# Reshaping a minibinder for a Syntrophothermus protein tyrosine phosphatase

The starting design is a 79-residue minibinder that lays four strands and their connecting loops against a protein tyrosine phosphatase from Syntrophothermus. All structures and outcomes here are computed rather than measured, so they may be mistaken.

Target sequence: MRKVRVLFVCSGNTCRSPMAAALFRKYLEQEFPDYKDAFVVDSAGLYALDGSPATKEAIEIMALCEQTDLTEHRSKSVQQGLIEESDLILAMTAIHRDELIEKYPWAADKIFTLKEFALDENSTGADPDLDVMDPFGLGLDAYEEACTELKQLIEVALERLVELCEEQGG

Starting binder sequence: MKLARLGFLTVYEVEGSFVVKYYAKAVRARSARELGEAILRFLGDRRKALEFMREVAREYPKVDEDRARAIEAYLRERQ

The two are predicted to dock like this:
């Protein structure tokens, strides 16, 4: 069975993108268990140092708020091969999206911000902000806010992706 | 290269074409006509679409003068 490969991208791959990937896996298993084998999710950073763990705050918030263990996460840099194998690339910010498209212009059709992919004109009230907040260095409360925002966006994005799979398979 | 953005609508020049993004949608446009049609379809308002096309035209000379002239010609036909 051919799987849909989703890649979340932020700067360092230690905060937002590993949290997003973990939330995606969790909600897929919980809300759409019949589709758990239809998706593969990963994360990477445009400016990552390979092999770094998630930040202490990310690990703590995911454990406490989402009962999810991030201690085994190790950061990795965005590489051409990762972009090639991914079917959808979801960046945390418009700047990340624009840099990815500049570096990998042939992949422009599959690179979006998470917000622009998840939201539509009916759900946003015309909010022009394309970015998920960066909690780095702002304390545990900021990580909780980012986690809450990611959770809401990923629930909508996953519902959309499952709908697309049903239309294709239909 | 990003050329212009209005809310959730963004236009890039990539590899000699335009990529138009609007929420979860992306389309390629290979001409000023295709670009204008995509922008109009997404915005749903002719006046807004022409205004945004003018912004794209102002930014595009930095990349490709022949295509900037094509965008300008398209806009003149619609005025």
């Amino acid at each position: 069975m051919r799987k849909v490969r989703v890649l979340f991208v932020c700067s360092g791959n230690t905060c937002r993108s590993p949290m997003a990937a973990a939330l995606f896996r969790k909600y897929l298993e919980q809300e759409f268990p019949d589709y758990k084998d239809a998706f593969v999710v990963d994360s990477a950073g445009l400016y990552a140092l390979d092999g770094s763990p998630a930040t202490k705050e990310a690990i703590e918030i995911m454990a406490l708020c989402e009962q999810t263990d991030l201690t085994e996460h190790r950061s990795k840099s965005v590489q051409q091969g990762l972009i090639e194998e991914s079917d959808l690339i979801l960046a945390m910010t418009a700047i990340h999206r624009d840099e990815l498209i500049e570096k990998y212009p042939w992949a422009a059709d599959k690179i979006f911000t998470l917000k622009e992919f998840a939201l539509d004109e009916n759900s946003t009230g015309a909010d022009p902000d394309l970015d998920v907040m960066d909690p780095f260095g702002l304390g545990l409360d900021a990580y909780e806010e980012a986690c809450t925002e990611l959770k809401q966006l990923i629930e909508v994005a996953l519902e959309r992706l499952v709908e697309l799979c049903e239309e294709q398979g239909g | 290269m990003k050329l212009a953005r209005l809310g959730f609508l963004t236009v890039y020049e990539v590899e000699g074409s335009f990529v138009v993004k609007y929420y979860a949608k992306a389309v390629r446009a290979r001409s000023a006509r295709e670009l204008g049609e995509a922008i109009l379809r997404f915005l749903g308002d002719r006046r807004k679409a022409l205004e945004f096309m003018r912004e794209v035209a102002r930014e595009y000379p930095k990349v490709d003068e022949d295509r900037a002239r094509a965008i300008e010609a398209y806009l003149r036909e619609r005025q």

The binder's first two strands meet the target helix carrying R97, D98 and I101. Its third and fourth strands lie near the target's A108 through F112, while its loop residues F8, Y23 and A24 reach the stretch from the target's E116 to L130. Each mutant is compared with the reference, the best design so far.

## F to Y at position 8 and A to N at position 24

Would you call the result of these two loop substitutions a stronger or weaker binder? Weaker, by prediction.

The binder's Y8 still touches the target's E116 and L130, but trades T124 for L119 and P128. Its N24 keeps the backbone hydrogen bond to the target's E116 and the contact with F117, but loses R160. The binder's K2 also sits near the like-charged target R97. Either substitution could be responsible, and neither is kept.

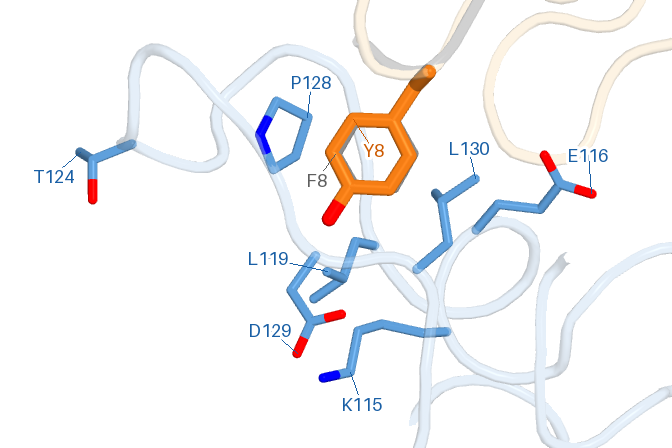
F to Y at position 8 near the target's E116, L119 and L130, with the old side chain gray, the new one orange and target residues blue. Here and below, any dashes link polar atoms that lie close in one sampled model; the text goes by what most predictions agree on, which may be fewer bonds.

## V to D at position 14

Is there any binding benefit from aspartate here on the second strand? None; it is predicted to be a severe liability.

The binder's V14 rests against the target's P105, and the mutant has no reliable placement. A proline ring offers no partner for a charge, and aspartate favors strands less than valine does, so both packing and fold may suffer.

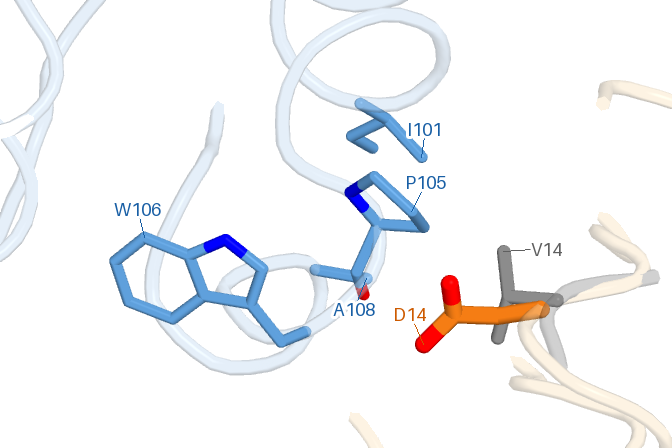
V to D at position 14, overlaid on the reference, near the target's P105, W106 and A108.

## R to Q at position 5 and V to R at position 14

Does this pair strengthen or weaken the complex? It weakens the modelled complex greatly.

In the reference, the binder's R5, on the first strand, hydrogen-bonds to the target's P128 backbone and lies against L130. The mutant's position is uncertain. Glutamine may lack the reach, and position 14 again brings a charge to the target's P105, but the two effects cannot be separated.

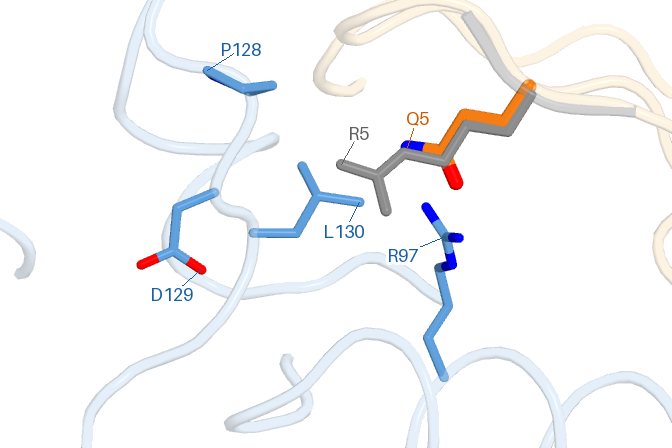
R to Q at position 5, overlaid on the reference, near the target's P128 and L130.

## E to D at position 15 and Y to E at position 23

Do you think these loop substitutions push affinity up or down? Far down, the prediction says.

The binder's E15 only grazes the target's P105 and W106, whereas its Y23 lies across L119, D120 and E121. No dependable arrangement emerges for the mutant. Replacing that ring with an acid beside two target acids is the likelier culprit.

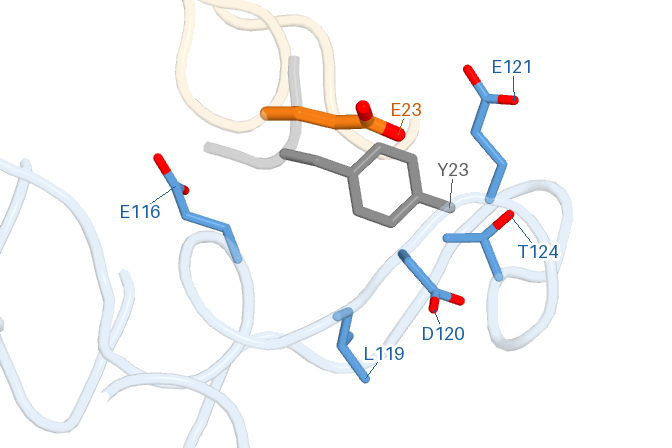
Y to E at position 23 beside the target's L119, D120 and E121.

## T to Y at position 10 and Y to H at position 23

Would this mutant lose grip on the target? Yes, its grip is expected to loosen.

The binder's T10, on the second strand, touches the target's R97. Tyrosine might crowd that spot, while histidine at 23 offers the target's L119 a smaller, more polar ring. Without a trustworthy structure for the mutant, both ideas remain guesses.

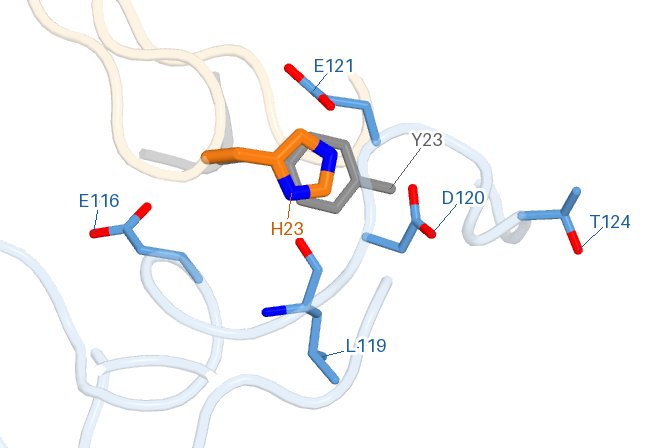
Y to H at position 23 beside the target's L119, D120 and E121.

## F to M at position 8 and R to K at position 28

Is this mutant worth synthesizing for tighter binding? No, it is predicted to bind worse.

The binder's M8 touches the same target residues that Y8 did. On the fourth strand, its R28 forms a salt bridge with the target's D109, but K28 makes no lasting contact, suggesting that charge alone cannot replace arginine's reach and broad tip. The binder's A26 now touches D109, and its K2 again approaches the target's R97.

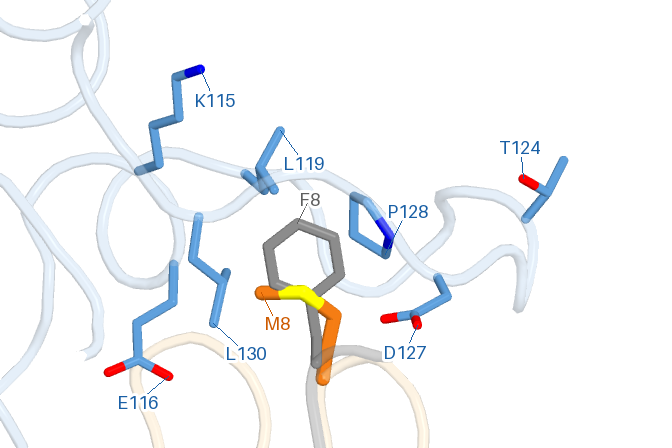
F to M at position 8 among the target's E116, L119, P128 and L130.

## F to R at position 8 and Y to M at position 12

With both rings replaced, is the binder stronger or weaker? Much weaker, as computed.

The binder's Y12, on the second strand, hydrogen-bonds to the target's R97 and D98 and presses against D98 and I101. The mutant cannot be placed with confidence. Methionine lacks the flat face and hydroxyl, and arginine at 8 brings charge toward the target's greasy L130; either could hurt.

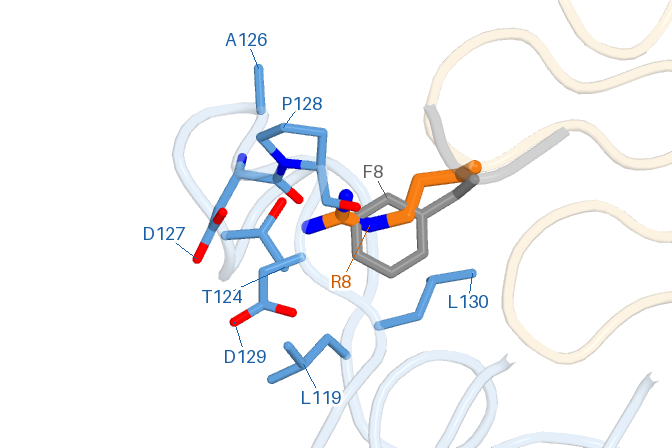
F to R at position 8, overlaid on the reference, near the target's L119, P128 and L130.

## K to Y at position 25

Does binding gain anything from tyrosine on the fourth strand? No, the predicted cost is large.

The binder's K25 merely brushes the target's F112, yet the mutant has no convincing docked position. So slight a contact does not explain the loss.

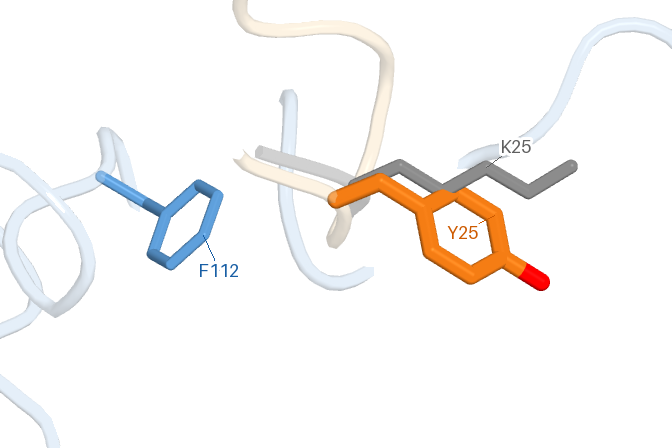
K to Y at position 25, overlaid on the reference, near the target's F112.

## A to P at position 24 and R to Y at position 28

Is the complex strengthened or weakened by these substitutions? It is predicted to be badly weakened.

The binder's A24 shares a backbone hydrogen bond with the target's E116. Proline has no amide hydrogen and restricts the loop, while tyrosine at 28 cannot form a salt bridge with the target's D109. Both are plausible causes, though the mutant's placement is unresolved.

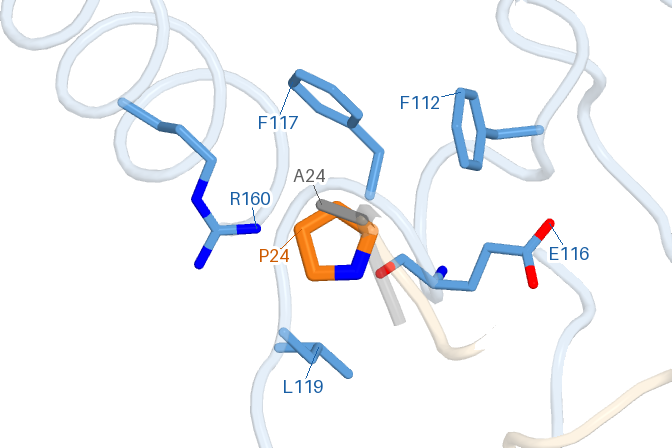
A to P at position 24, overlaid on the reference, near the target's E116, F117 and R160.

## E to M at position 15

Which way would you say methionine in this loop moves affinity? Up, according to the prediction.

Where the binder's E15 hardly reached the target's P105 and W106, M15 settles against both. A flexible, nonpolar side chain probably suits these rings better than a carboxylate, which prefers water. The binder's F8 also gains contact with the target's L119. This mutant becomes the reference.

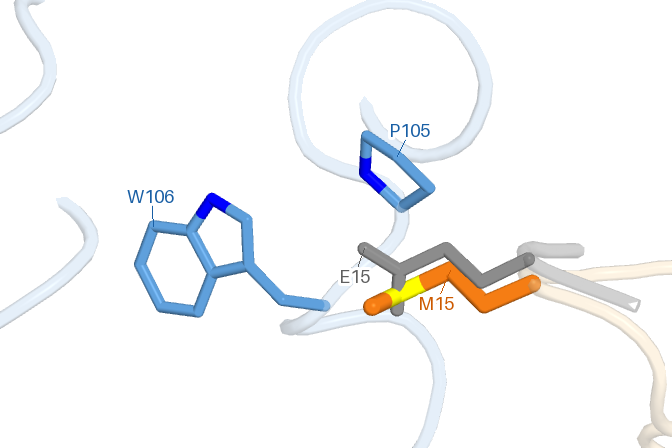
E to M at position 15 beside the target's P105 and W106.

## F to N at position 8 and K to W at position 21

Would these substitutions loosen the binder's hold? Yes, its modelled hold loosens sharply.

On the third strand, the binder's K21 hydrogen-bonds to the backbone of the target's A108 and I111, an arrangement bulky tryptophan is unlikely to copy. Asparagine at 8 also offers little nonpolar surface to the target's L119, P128 and L130. No firm structure is available to apportion the loss.

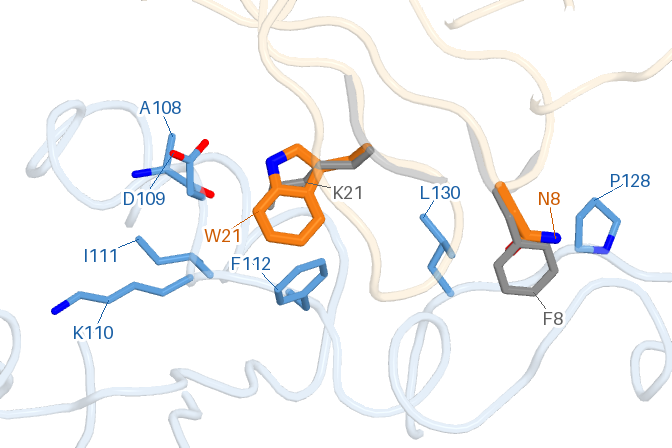
K to W at position 21 and F to N at position 8, overlaid on the reference, with the target's A108, I111, P128 and L130.

## Y to F at position 12 and P to G at position 61

If tighter binding is the goal, is this pair worth making? Yes, likely so, since predicted binding improves.

The binder's F12 gives up the hydrogen bonds to the target's R97 and D98, but keeps I101 and lies against R97. Those bonds therefore seem dispensable. Position 61, in the binder's second helix, has no persistent target contact before or after, and its V19 loses the target's A108. The contacts do not clearly explain the gain, and both substitutions enter the reference.

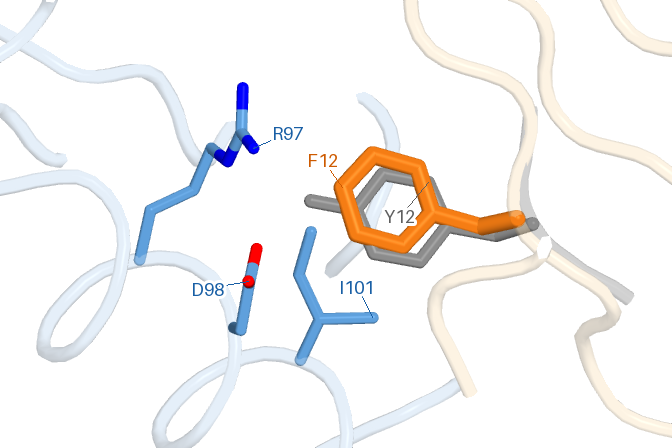
Y to F at position 12 beside the target's R97, D98 and I101.

## M to A at position 15 and A to L at position 24

Would you expect a stronger or weaker binder from this exchange of sizes? The prediction is a far weaker one.

The binder's A15 no longer reaches the target's P105 and W106. Its L24 touches the target's F112 and F117 but loses the backbone bond to E116. Binder residues T10 and F12 stop leaning on the target's R97, and V14 leaves A108. New contacts, including a salt bridge from the binder's R5 to the target's D127, apparently fail to compensate.

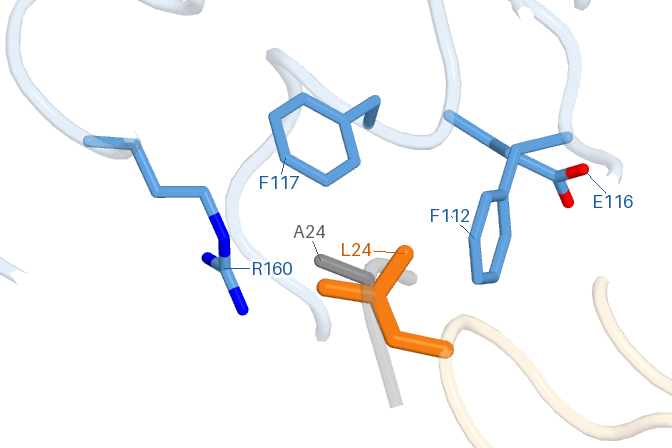
A to L at position 24 near the target's F112, E116 and F117.

## Y to M at position 23 and A to E at position 26

Is there a benefit in this combination? None; computed binding falls steeply.

The binder's A26, on the fourth strand, sits against the target's F112, where a larger, charged residue may fit poorly. Methionine also removes the ring spanning the target's L119 to E121. The mutant's docking is too uncertain to say which matters more.

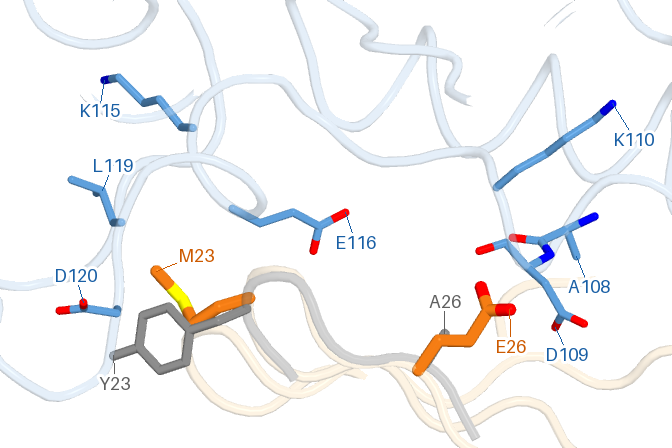
Y to M at position 23 and A to E at position 26, overlaid on the reference, with the target's D109, L119 and D120.

## K to Q at position 21

Does glutamine here strengthen or weaken the complex? It weakens it greatly, by prediction.

The binder's K21 bonds to the target's A108 and I111 backbone and now also touches F112. The mutant finds no secure placement. Since this substitution comes alone, it suggests that lysine's length and positive tip, well suited to backbone carbonyls, matter here.

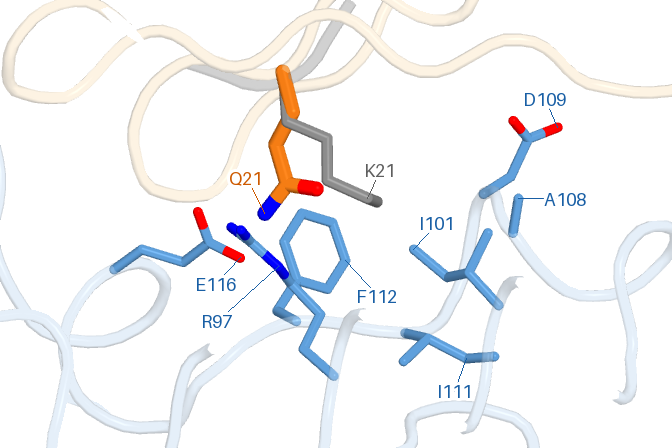
K to Q at position 21, overlaid on the reference, near the target's A108, I111 and F112.

## T to S at position 10

Would you say removing this methyl group sends affinity up or down? Neither, it seems; predicted binding is about the same.

The binder's T10 by now both hydrogen-bonds to and leans on the target's R97. S10 retains only the bond, so the methyl appears to add little. The binder's M1 gains a backbone hydrogen bond with the target's E102, while its K2 nears the like-charged R97. The reference keeps threonine.

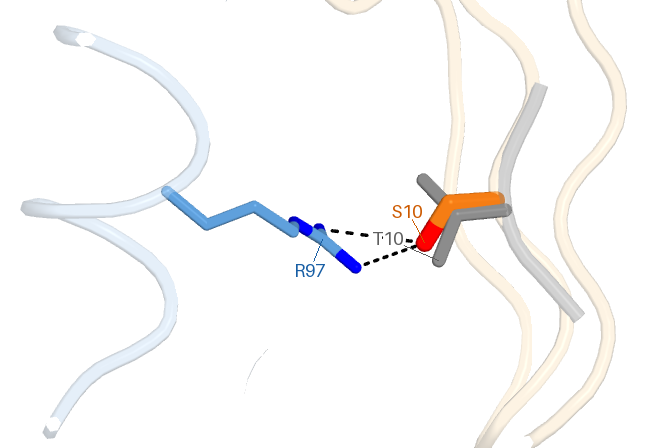
T to S at position 10 beside the target's R97.

## K to F at position 2 and A to S at position 26

Would the binder lose grip with these substitutions? No, its grip is predicted to tighten.

On the first strand, the binder's F2 rests against the target's D98 in place of a salt bridge. Its S26 preserves the contact with the target's F112, and its M1 gains the backbone bond with E102. Removing a positive charge near the target's R97 may help, but neither substitution is tested alone. Both are kept.

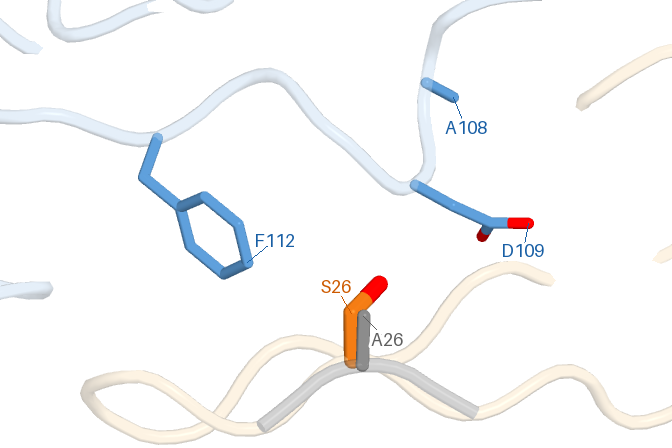
A to S at position 26 near the target's A108, D109 and F112.

## What this target wants from a binder

The best design overall is this last mutant, with a confidently modelled interface and predicted binding far better than the start. It carries K to F at position 2, Y to F at 12, E to M at 15, A to S at 26 and P to G at 61.

Final binder sequence: MFLARLGFLTVFEVMGSFVVKYYAKSVRARSARELGEAILRFLGDRRKALEFMREVAREYGKVDEDRARAIEAYLRERQ

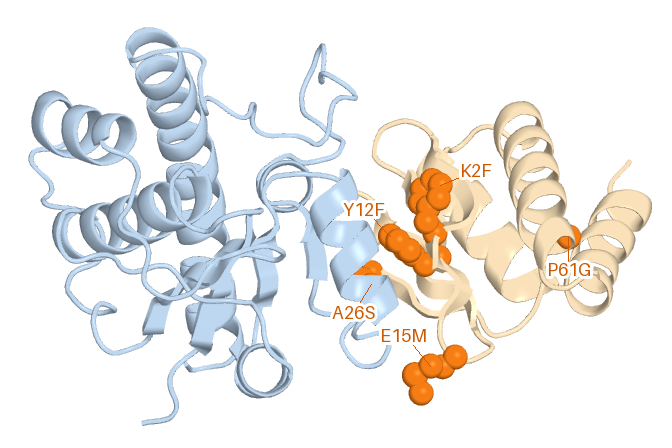
The whole final complex, with the target pale blue, the binder pale orange and side chains that differ from the start as orange spheres.

The predictions favor nonpolar side chains at binder positions 14 and 15, against the target's P105 and W106, and lysine at 21 for the backbone of A108 and I111. These have the clearest support, from single substitutions. Binder position 10 accepts either threonine or serine beside the target's R97.

Paired substitutions give softer guidance. The predictions favor phenylalanine at binder positions 2 and 12 along the target's R97 to I101 helix, F8 and Y23 around the target's L119, and arginines at 5 and 28 for the target's P128 backbone and D109. Small residues seem best at binder positions 24 and 26, preserving the backbone bond to the target's E116 and the contact with F112.

They disfavor charge at binder position 14, replacing K21, bulk or proline at 24, an acid at 23 or 26, and tyrosine at 25, even though that position hardly touches the target.